User: How can a binder grip a helix whose exposed face mixes glycines, which offer no side chain, with hydrophobic and charged residues? The target is the major allergen Pru ar 1-like protein from Euphorbia lathyris, and the starting design is a 63-residue minibinder.

Target: MGIVSFETVVECALPPSRVFKAVVFNFNELLSKAVPHAIKSVEVLQGDGGVGTLRKISFHPGFKFTYIKELVEAIDEEKLTFTYTVTEGDVLEGKVEKVKNDFKVEASPDGNGTILKKMSHYYTIGDHIMDEEEINNGKEQYVGLFKVIEGYLLANPDA

Starting binder: DDDDDDDDDEVEKIEKALEDLADLAQRIAEKLNNDDNSKYLFAYLKAVVYIYQQLQKRLEKLQ

Here is the predicted structure of the unmutated complex.
Amino acid sequence: MGIVSFETVVECALPPSRVFKAVVFNFNELLSKAVPHAIKSVEVLQGDGGVGTLRKISFHPGFKFTYIKELVEAIDEEKLTFTYTVTEGDVLEGKVEKVKNDFKVEASPDGNGTILKKMSHYYTIGDHIMDEEEINNGKEQYVGLFKVIEGYLLANPDA
Amino acid sequence: DDDDDDDDDEVEKIEKALEDLADLAQRIAEKLNNDDNSKYLFAYLKAVVYIYQQLQKRLEKLQ
């Protein structure tokens, strides 16, 4: 049993409060609108979007994974921090017990946007080791998907 | 309240996002040449292009 931890940093032009709302309450729904050919459905299995909410995200055929489940563990609207854990899904399949993700949203130093910091903790099973390429590919994937969501929100200021 | 400054800020944000999406589209296209998972990557590329086009339309209305 081990823990592999790494940070993904995303800079964007949206205000911190809008980024926090998107990440905490709307991310999977926004992703399903922005990349509809990857996300088949987002189901809320329990909860109202707050702590204790469990979501199931299903992917279209041809995607590497079929589904994941995410549990919301913590939300702090004052500190702009958020935690959810991937508790189930074929991405975990015999290699990882769970993935905890801790988010911190900060204003950019120049005041014109947001820095989103995502600290991911992979709870590994047995002697499984995550190599650098696997970690970097995951980081690039998140940054890319977030850039699509940023673009969607800039194109749809009321969303 | 300076409406020119507000439009310029939004224009700059959209222009930066367009650059980021163009870079992303290029990286996806390179992966399509080298990856068997082409259905997902093609769908991803289509989404990037669609959002890019929507941002261009919004940019035109701000200018």

Advisor: It has to cover nonpolar surface without crowding the backbone or burying unpaired polar groups. Here two binder helices lie against the site. Every structure and binding effect we discuss is computed, not measured. Each trial is compared with the working design, the best so far.

User: Binder E10 grazes target L154, K13 rests on target A13, and R58 hydrogen-bonds to the target's L154 backbone while touching its A155 and P157. Estimate whether E10D+K13L+R58E improves, impairs or maintains binding.

Advisor: It is predicted to impair binding severely, with no reliable placement of the binder. Losing two positive charges from an already acidic binder may matter, but no single replacement can be blamed.

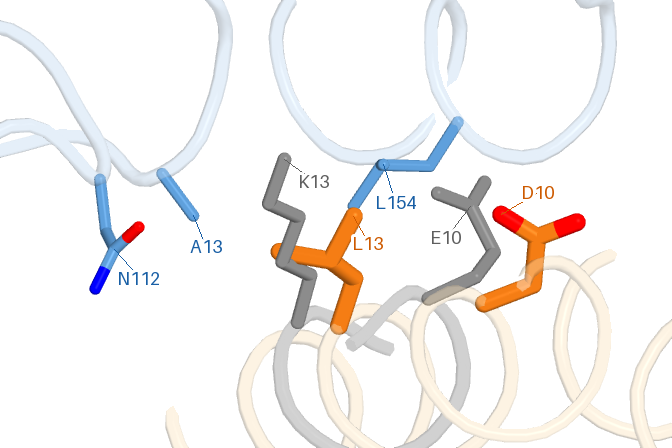
K13L and E10D near target A13, N112 and L154, with old side chains gray, new ones orange and target residues blue. Each close-up shows one of several predicted models, with close polar atoms joined by dashes; the text follows the consensus of the predictions, so the two can differ.

User: Would R58M alone, changing the arginine against target L154, A155 and P157, be worth keeping?

Advisor: No, predicted binding declines sharply, and the complex becomes uncertain. Methionine is long but lacks arginine's charged, hydrogen-bonding tip, which may suit this helix end.

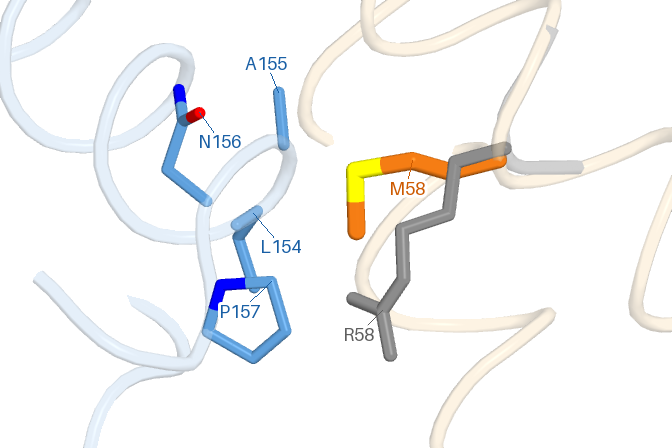
R58M laid onto the earlier pose, near target L154, A155 and P157.

User: Binder L55 covers target G151, L154 and A155. Does binding rise after L55W?

Advisor: No, it is predicted to fall steeply, and no dependable arrangement emerges. The indole is probably too bulky where the helices approach closely.

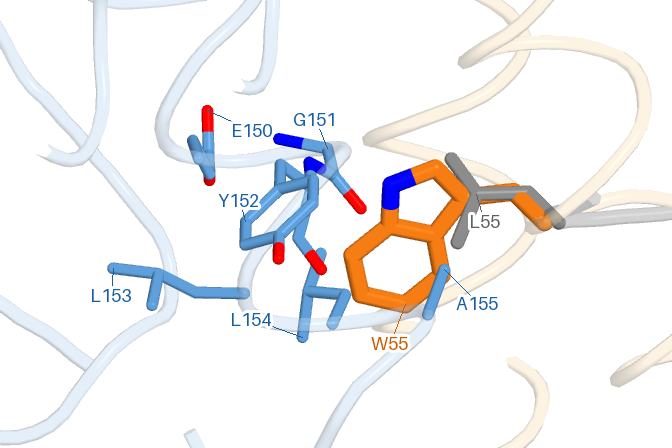
L55W laid onto the earlier pose, near target G151, L154 and A155.

User: Binder L21 leans on target V148. Should L21I be considered a gain-of-binding variant?

Advisor: No, it is predicted to be about neutral, so leucine stays. Isoleucine only brushes target K147 and V148. Binder R58 also loses its hydrogen bond, suggesting that bond is dispensable.

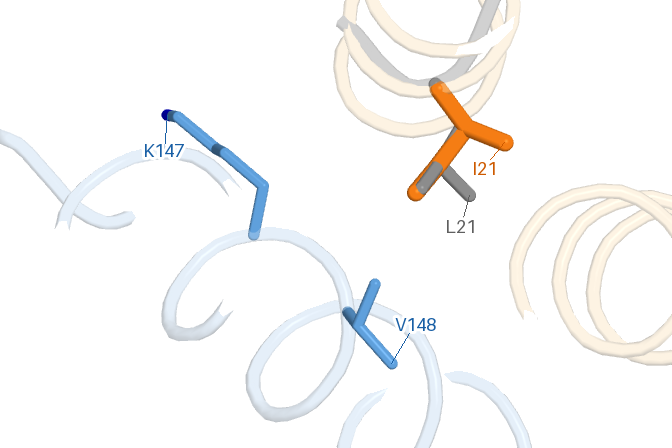
L21I beside target K147 and V148.

User: Binder Y44 lies over target G144 and L145, hydrogen-bonding to the latter's backbone. L21 meets target V148, and R58 the target helix's end. If L21M+Y44Q+R58E were the only difference, would binding remain the same?

Advisor: No, it is expected to decrease. The binder sits differently: M21 skims target A34, Q44 hydrogen-bonds to the target's K147 backbone, and E58 to target H37. These bonds apparently cannot make up for the original packing.

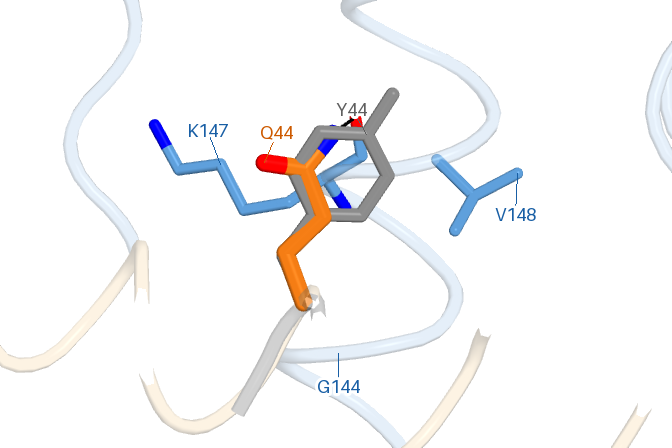
Y44Q near target G144, K147 and V148, with the old binder laid onto the new pose.

User: Binder Y40 touches target F63 and hydrogen-bonds to target Q141. How does Y40S alter the interaction?

Advisor: It leaves the predicted interaction essentially unaltered and is not adopted. Serine still reaches target F63, so neither the ring nor its hydrogen bond seems essential.

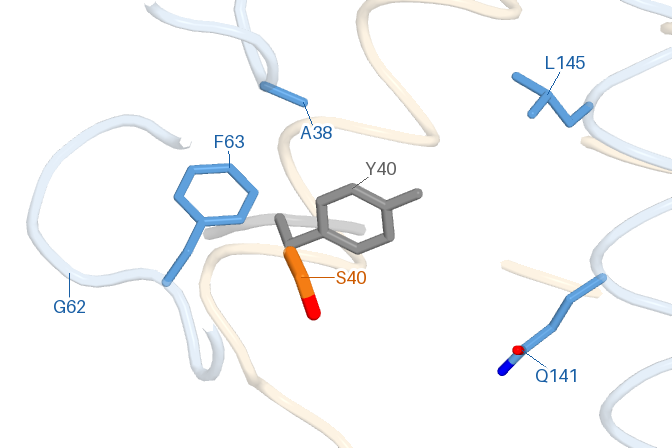
Y40S near target A38, F63 and Q141.

User: Binder A17 lightly touches target L154, L55 covers target G151, L154 and A155, and R58 spans target L154, A155 and P157. Does A17N+L55I+R58K improve, impair or maintain binding?

Advisor: It greatly impairs predicted binding. N17 hydrogen-bonds to the target's K147 backbone, I55 retains leucine's partners, and K58 keeps the backbone bond but loses arginine's packing. That loss may contribute, though the contacts hardly explain so large a drop.

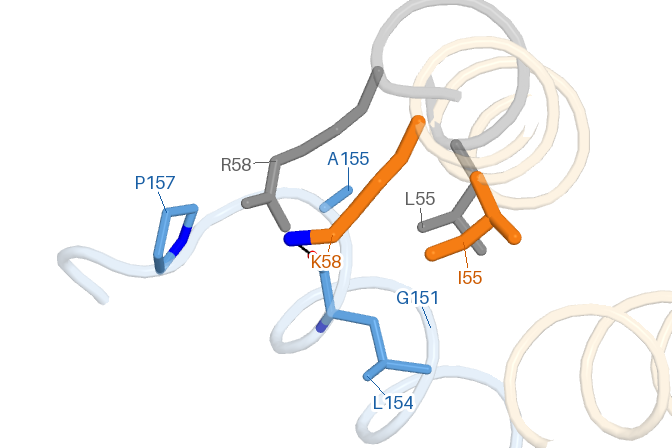
L55I and R58K near target G151, L154, A155 and P157.

User: Binder A47 sits against target V35. Would A47F be worth keeping?

Advisor: No, modelled binding declines with it. The ring meets target A34 and V148 instead, perhaps because it cannot fit where the methyl group sits.

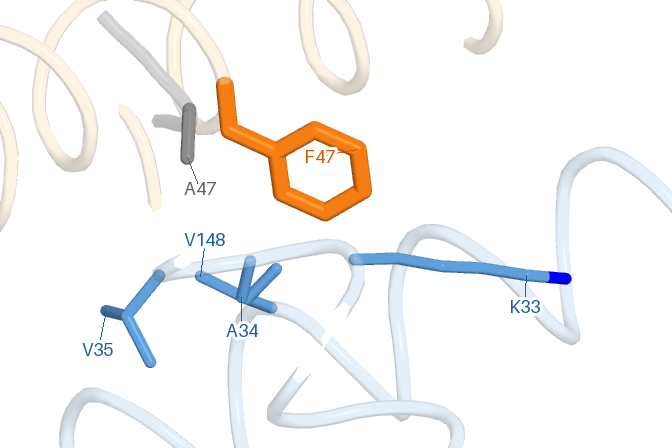
A47F near target A34, V35 and V148.

User: Binder I51 contacts target G151 and Y152. Determine whether binding rises after I51L.

Advisor: No, computed binding falls. Leucine touches target V148 and Y152, and both it and binder L55 lose target G151. Moving the side chain's branch outward may hold the helices apart at that glycine.

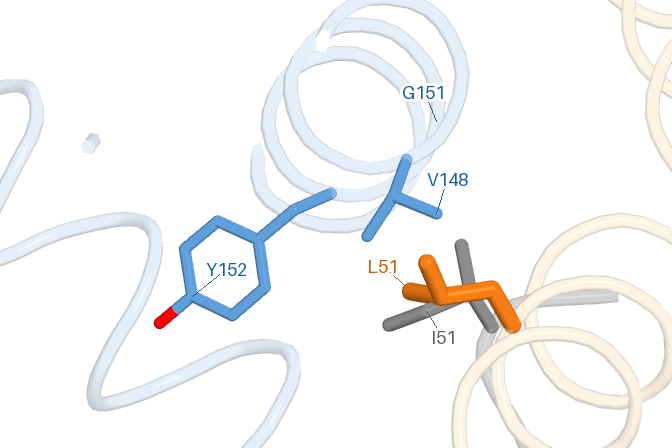
I51L beside target V148, G151 and Y152.

User: Binder L24 covers target G144, K31 grazes target E140, and Y40 meets target F63 and Q141. Is L24V+K31L+Y40K a gain-of-binding variant?

Advisor: No, the predicted loss is large, with no trustworthy bound arrangement. Since position 40 tolerates serine, losing its ring is an unlikely sole cause. Poorer coverage of target G144 or the relocated positive charge could contribute.

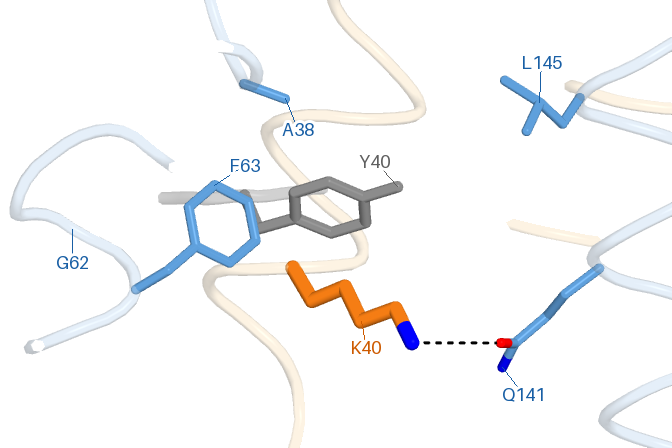
Y40K near target G62, F63 and Q141.

User: The working design is still the starting binder, with I51 against target G151 and Y152. If I51V were the only difference, would binding remain the same?

Advisor: No, it is predicted to increase, and I51V joins the working design. Valine keeps both partners and adds target V148, although binder R58 loses its backbone hydrogen bond. Valine branches near the backbone like isoleucine but is one carbon smaller, so it probably fits this shallow spot better than isoleucine or leucine.

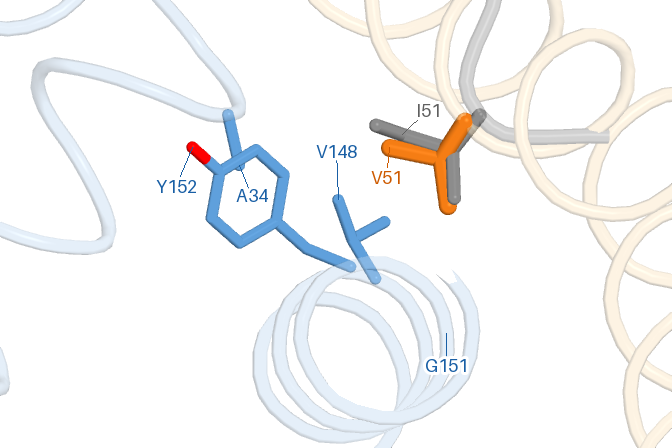
I51V among target A34, V148, G151 and Y152.

User: Binder K46 brushes target H37, L55 covers target G151, L154 and A155, and R58 rests on target A155 and P157. State how K46M+L55N+R58N alters the interaction.

Advisor: The predicted interaction is greatly diminished. M46 settles against target H37, while N55 and N58 hydrogen-bond to the target backbone at G151 and A155, respectively. Both asparagines give up their predecessors' packing, which seems a poor exchange.

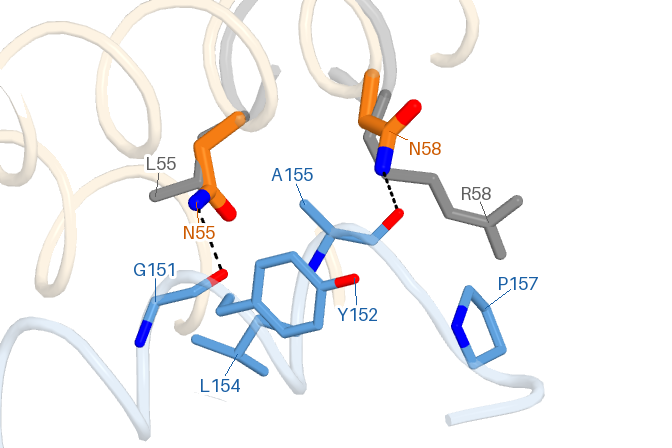
L55N and R58N near target G151, A155 and P157.

User: Binder K13 now hydrogen-bonds to the target backbone at A13 and N112, A43 skims target H37, and V51 meets target V148, G151 and Y152. Estimate the effect of K13E+A43V+V51I.

Advisor: It is expected to impair binding severely. E13 loses both bonds, V43 contacts target H37, A38 and F63, and I51 trades target V148 for target A34. Undoing the favorable valine plausibly costs something, but the three effects are not separated.

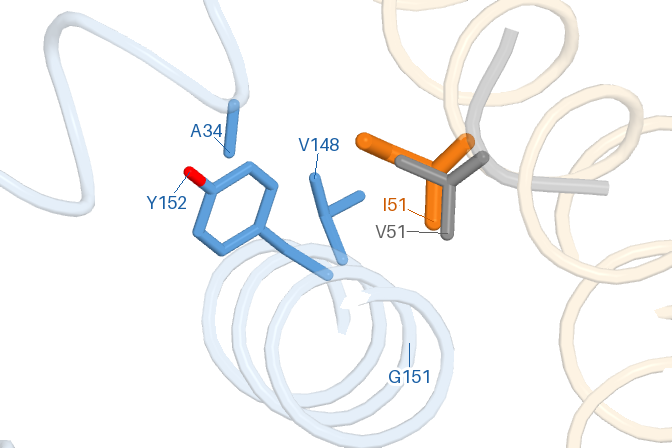
V51I among target A34, V148, G151 and Y152.

User: Binder Y44 lies over target G144 and L145, A47 against target V35, and L55 across target G151, L154 and A155. Would Y44Q+A47S+L55N be worth adopting?

Advisor: No, predicted binding declines. Q44 finds no lasting partner, S47 retains target V35, and N55 hydrogen-bonds to the target's G151 backbone. Reduced nonpolar coverage probably outweighs new contacts from binder Y50 and Q54.

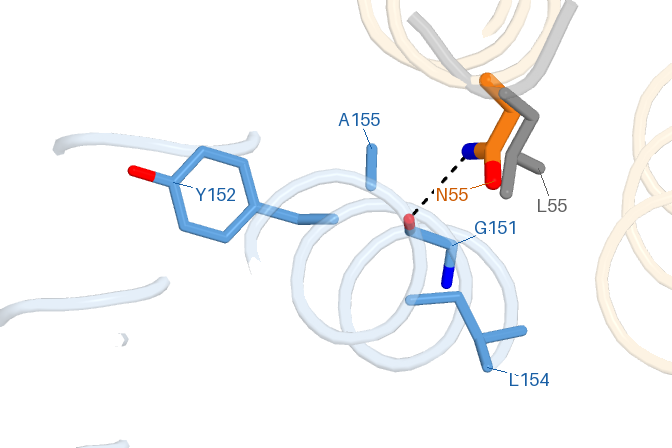
L55N near target G151, Y152, L154 and A155.

User: Binder L21 touches target V148, Y40 meets target F63 and Q141, and A47 meets target V35. Does binding rise after L21Y+Y40H+A47V?

Advisor: No, computed binding falls sharply, and the binder's placement is unresolved. Larger side chains at 21 and 47 may crowd the interface, but there are no contacts to confirm this.

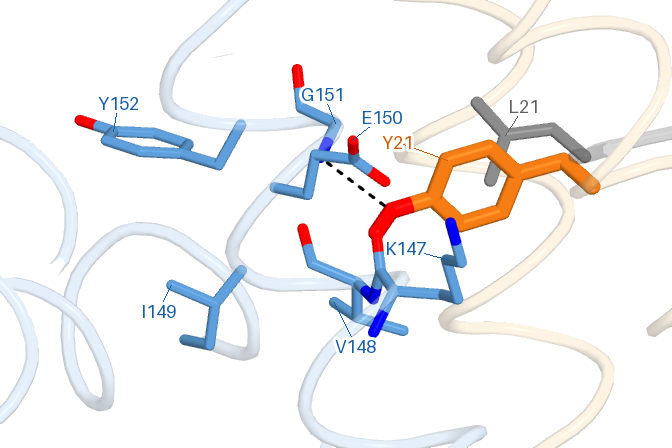
L21Y near target K147, V148 and G151.

User: Binder L55 lies across target G151, L154 and A155. Should L55N alone be considered a gain-of-binding variant?

Advisor: No, it is predicted to lose binding, so leucine stays. Asparagine hydrogen-bonds to the target's G151 backbone and touches target A155 but gives up the other packing, while binder R58 regains its bond to the target's L154 backbone. These bonds may not repay the lost nonpolar contact and the cost of stripping water from an amide.

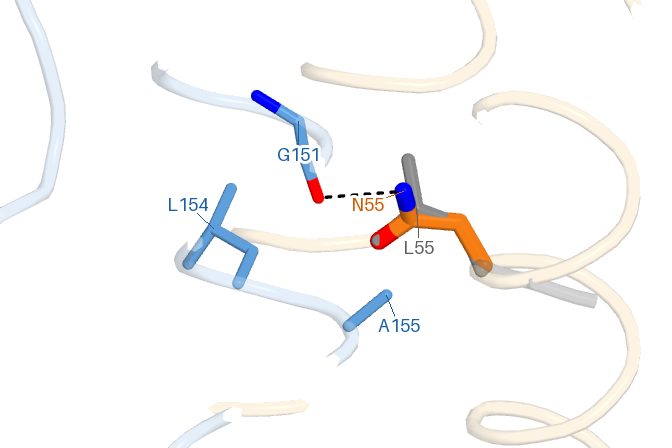
L55N beside target G151, L154 and A155.

User: Binder A47 rests on target V35, Y50 grazes target K33, and E60 has no regular partner. With A47S+Y50D+E60A, would binding remain the same?

Advisor: No, it is predicted to increase, and all three are kept. S47 lightly touches target A34, P36 and H37, while D50 and A60 make no persistent contact. Elsewhere, binder N37 hydrogen-bonds to the target's G62 backbone, Y40 reaches that glycine, and Q54 hydrogen-bonds to target N156. A subtle reseating may explain the gain, but no replacement earns individual credit.

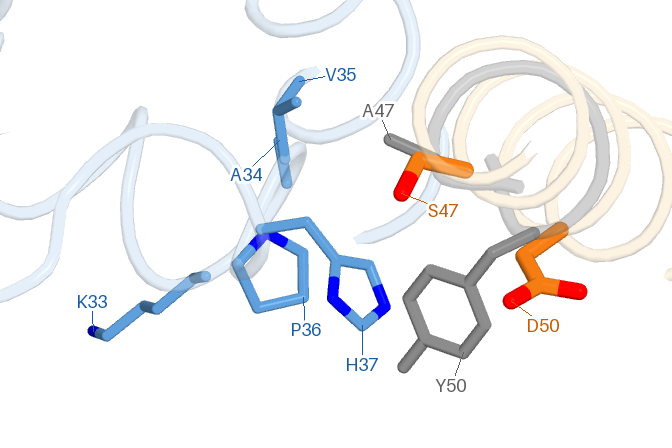
A47S and Y50D near target K33, A34, V35, P36 and H37.

User: Which design is best overall?

Advisor: The predictions favor the one carrying A47S+Y50D+I51V+E60A, whose interface is modelled with confidence: DDDDDDDDDEVEKIEKALEDLADLAQRIAEKLNNDDNSKYLFAYLKSVVDVYQQLQKRLAKLQ

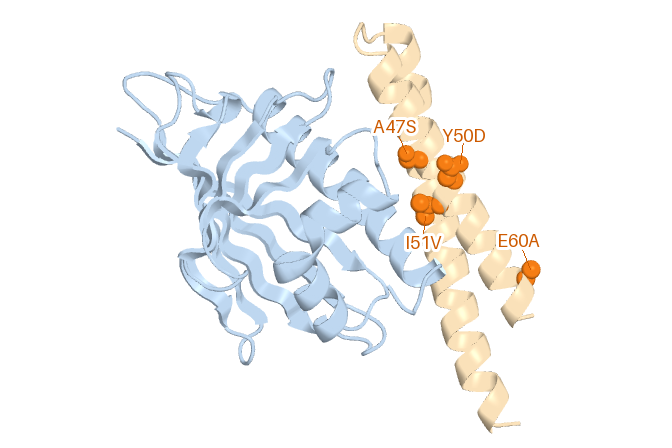
The final complex, with the target pale blue, the binder pale orange and side chains changed from the start as orange spheres.

User: What does this target want from a binder?

Advisor: The predictions favor closely fitted nonpolar side chains around target G151: valine at binder position 51 and leucine at 55, with arginine at 58 lying against target A155 and P157. Binder L21, L24 and Y44 extend the packing over target V148, G144 and L145. Around it, binder D20 pairs with target K147, R27 and K31 pair with target E140, and K13, N37 and Q54 supply hydrogen bonds, though none of these polar residues is tested alone. Binder position 40 tolerates serine, while 47 appears to need a small side chain. The predictions disfavor bulky rings at 47 or 55, leucine at 51, methionine at 58, and trading the packing at 55 for a hydrogen bond.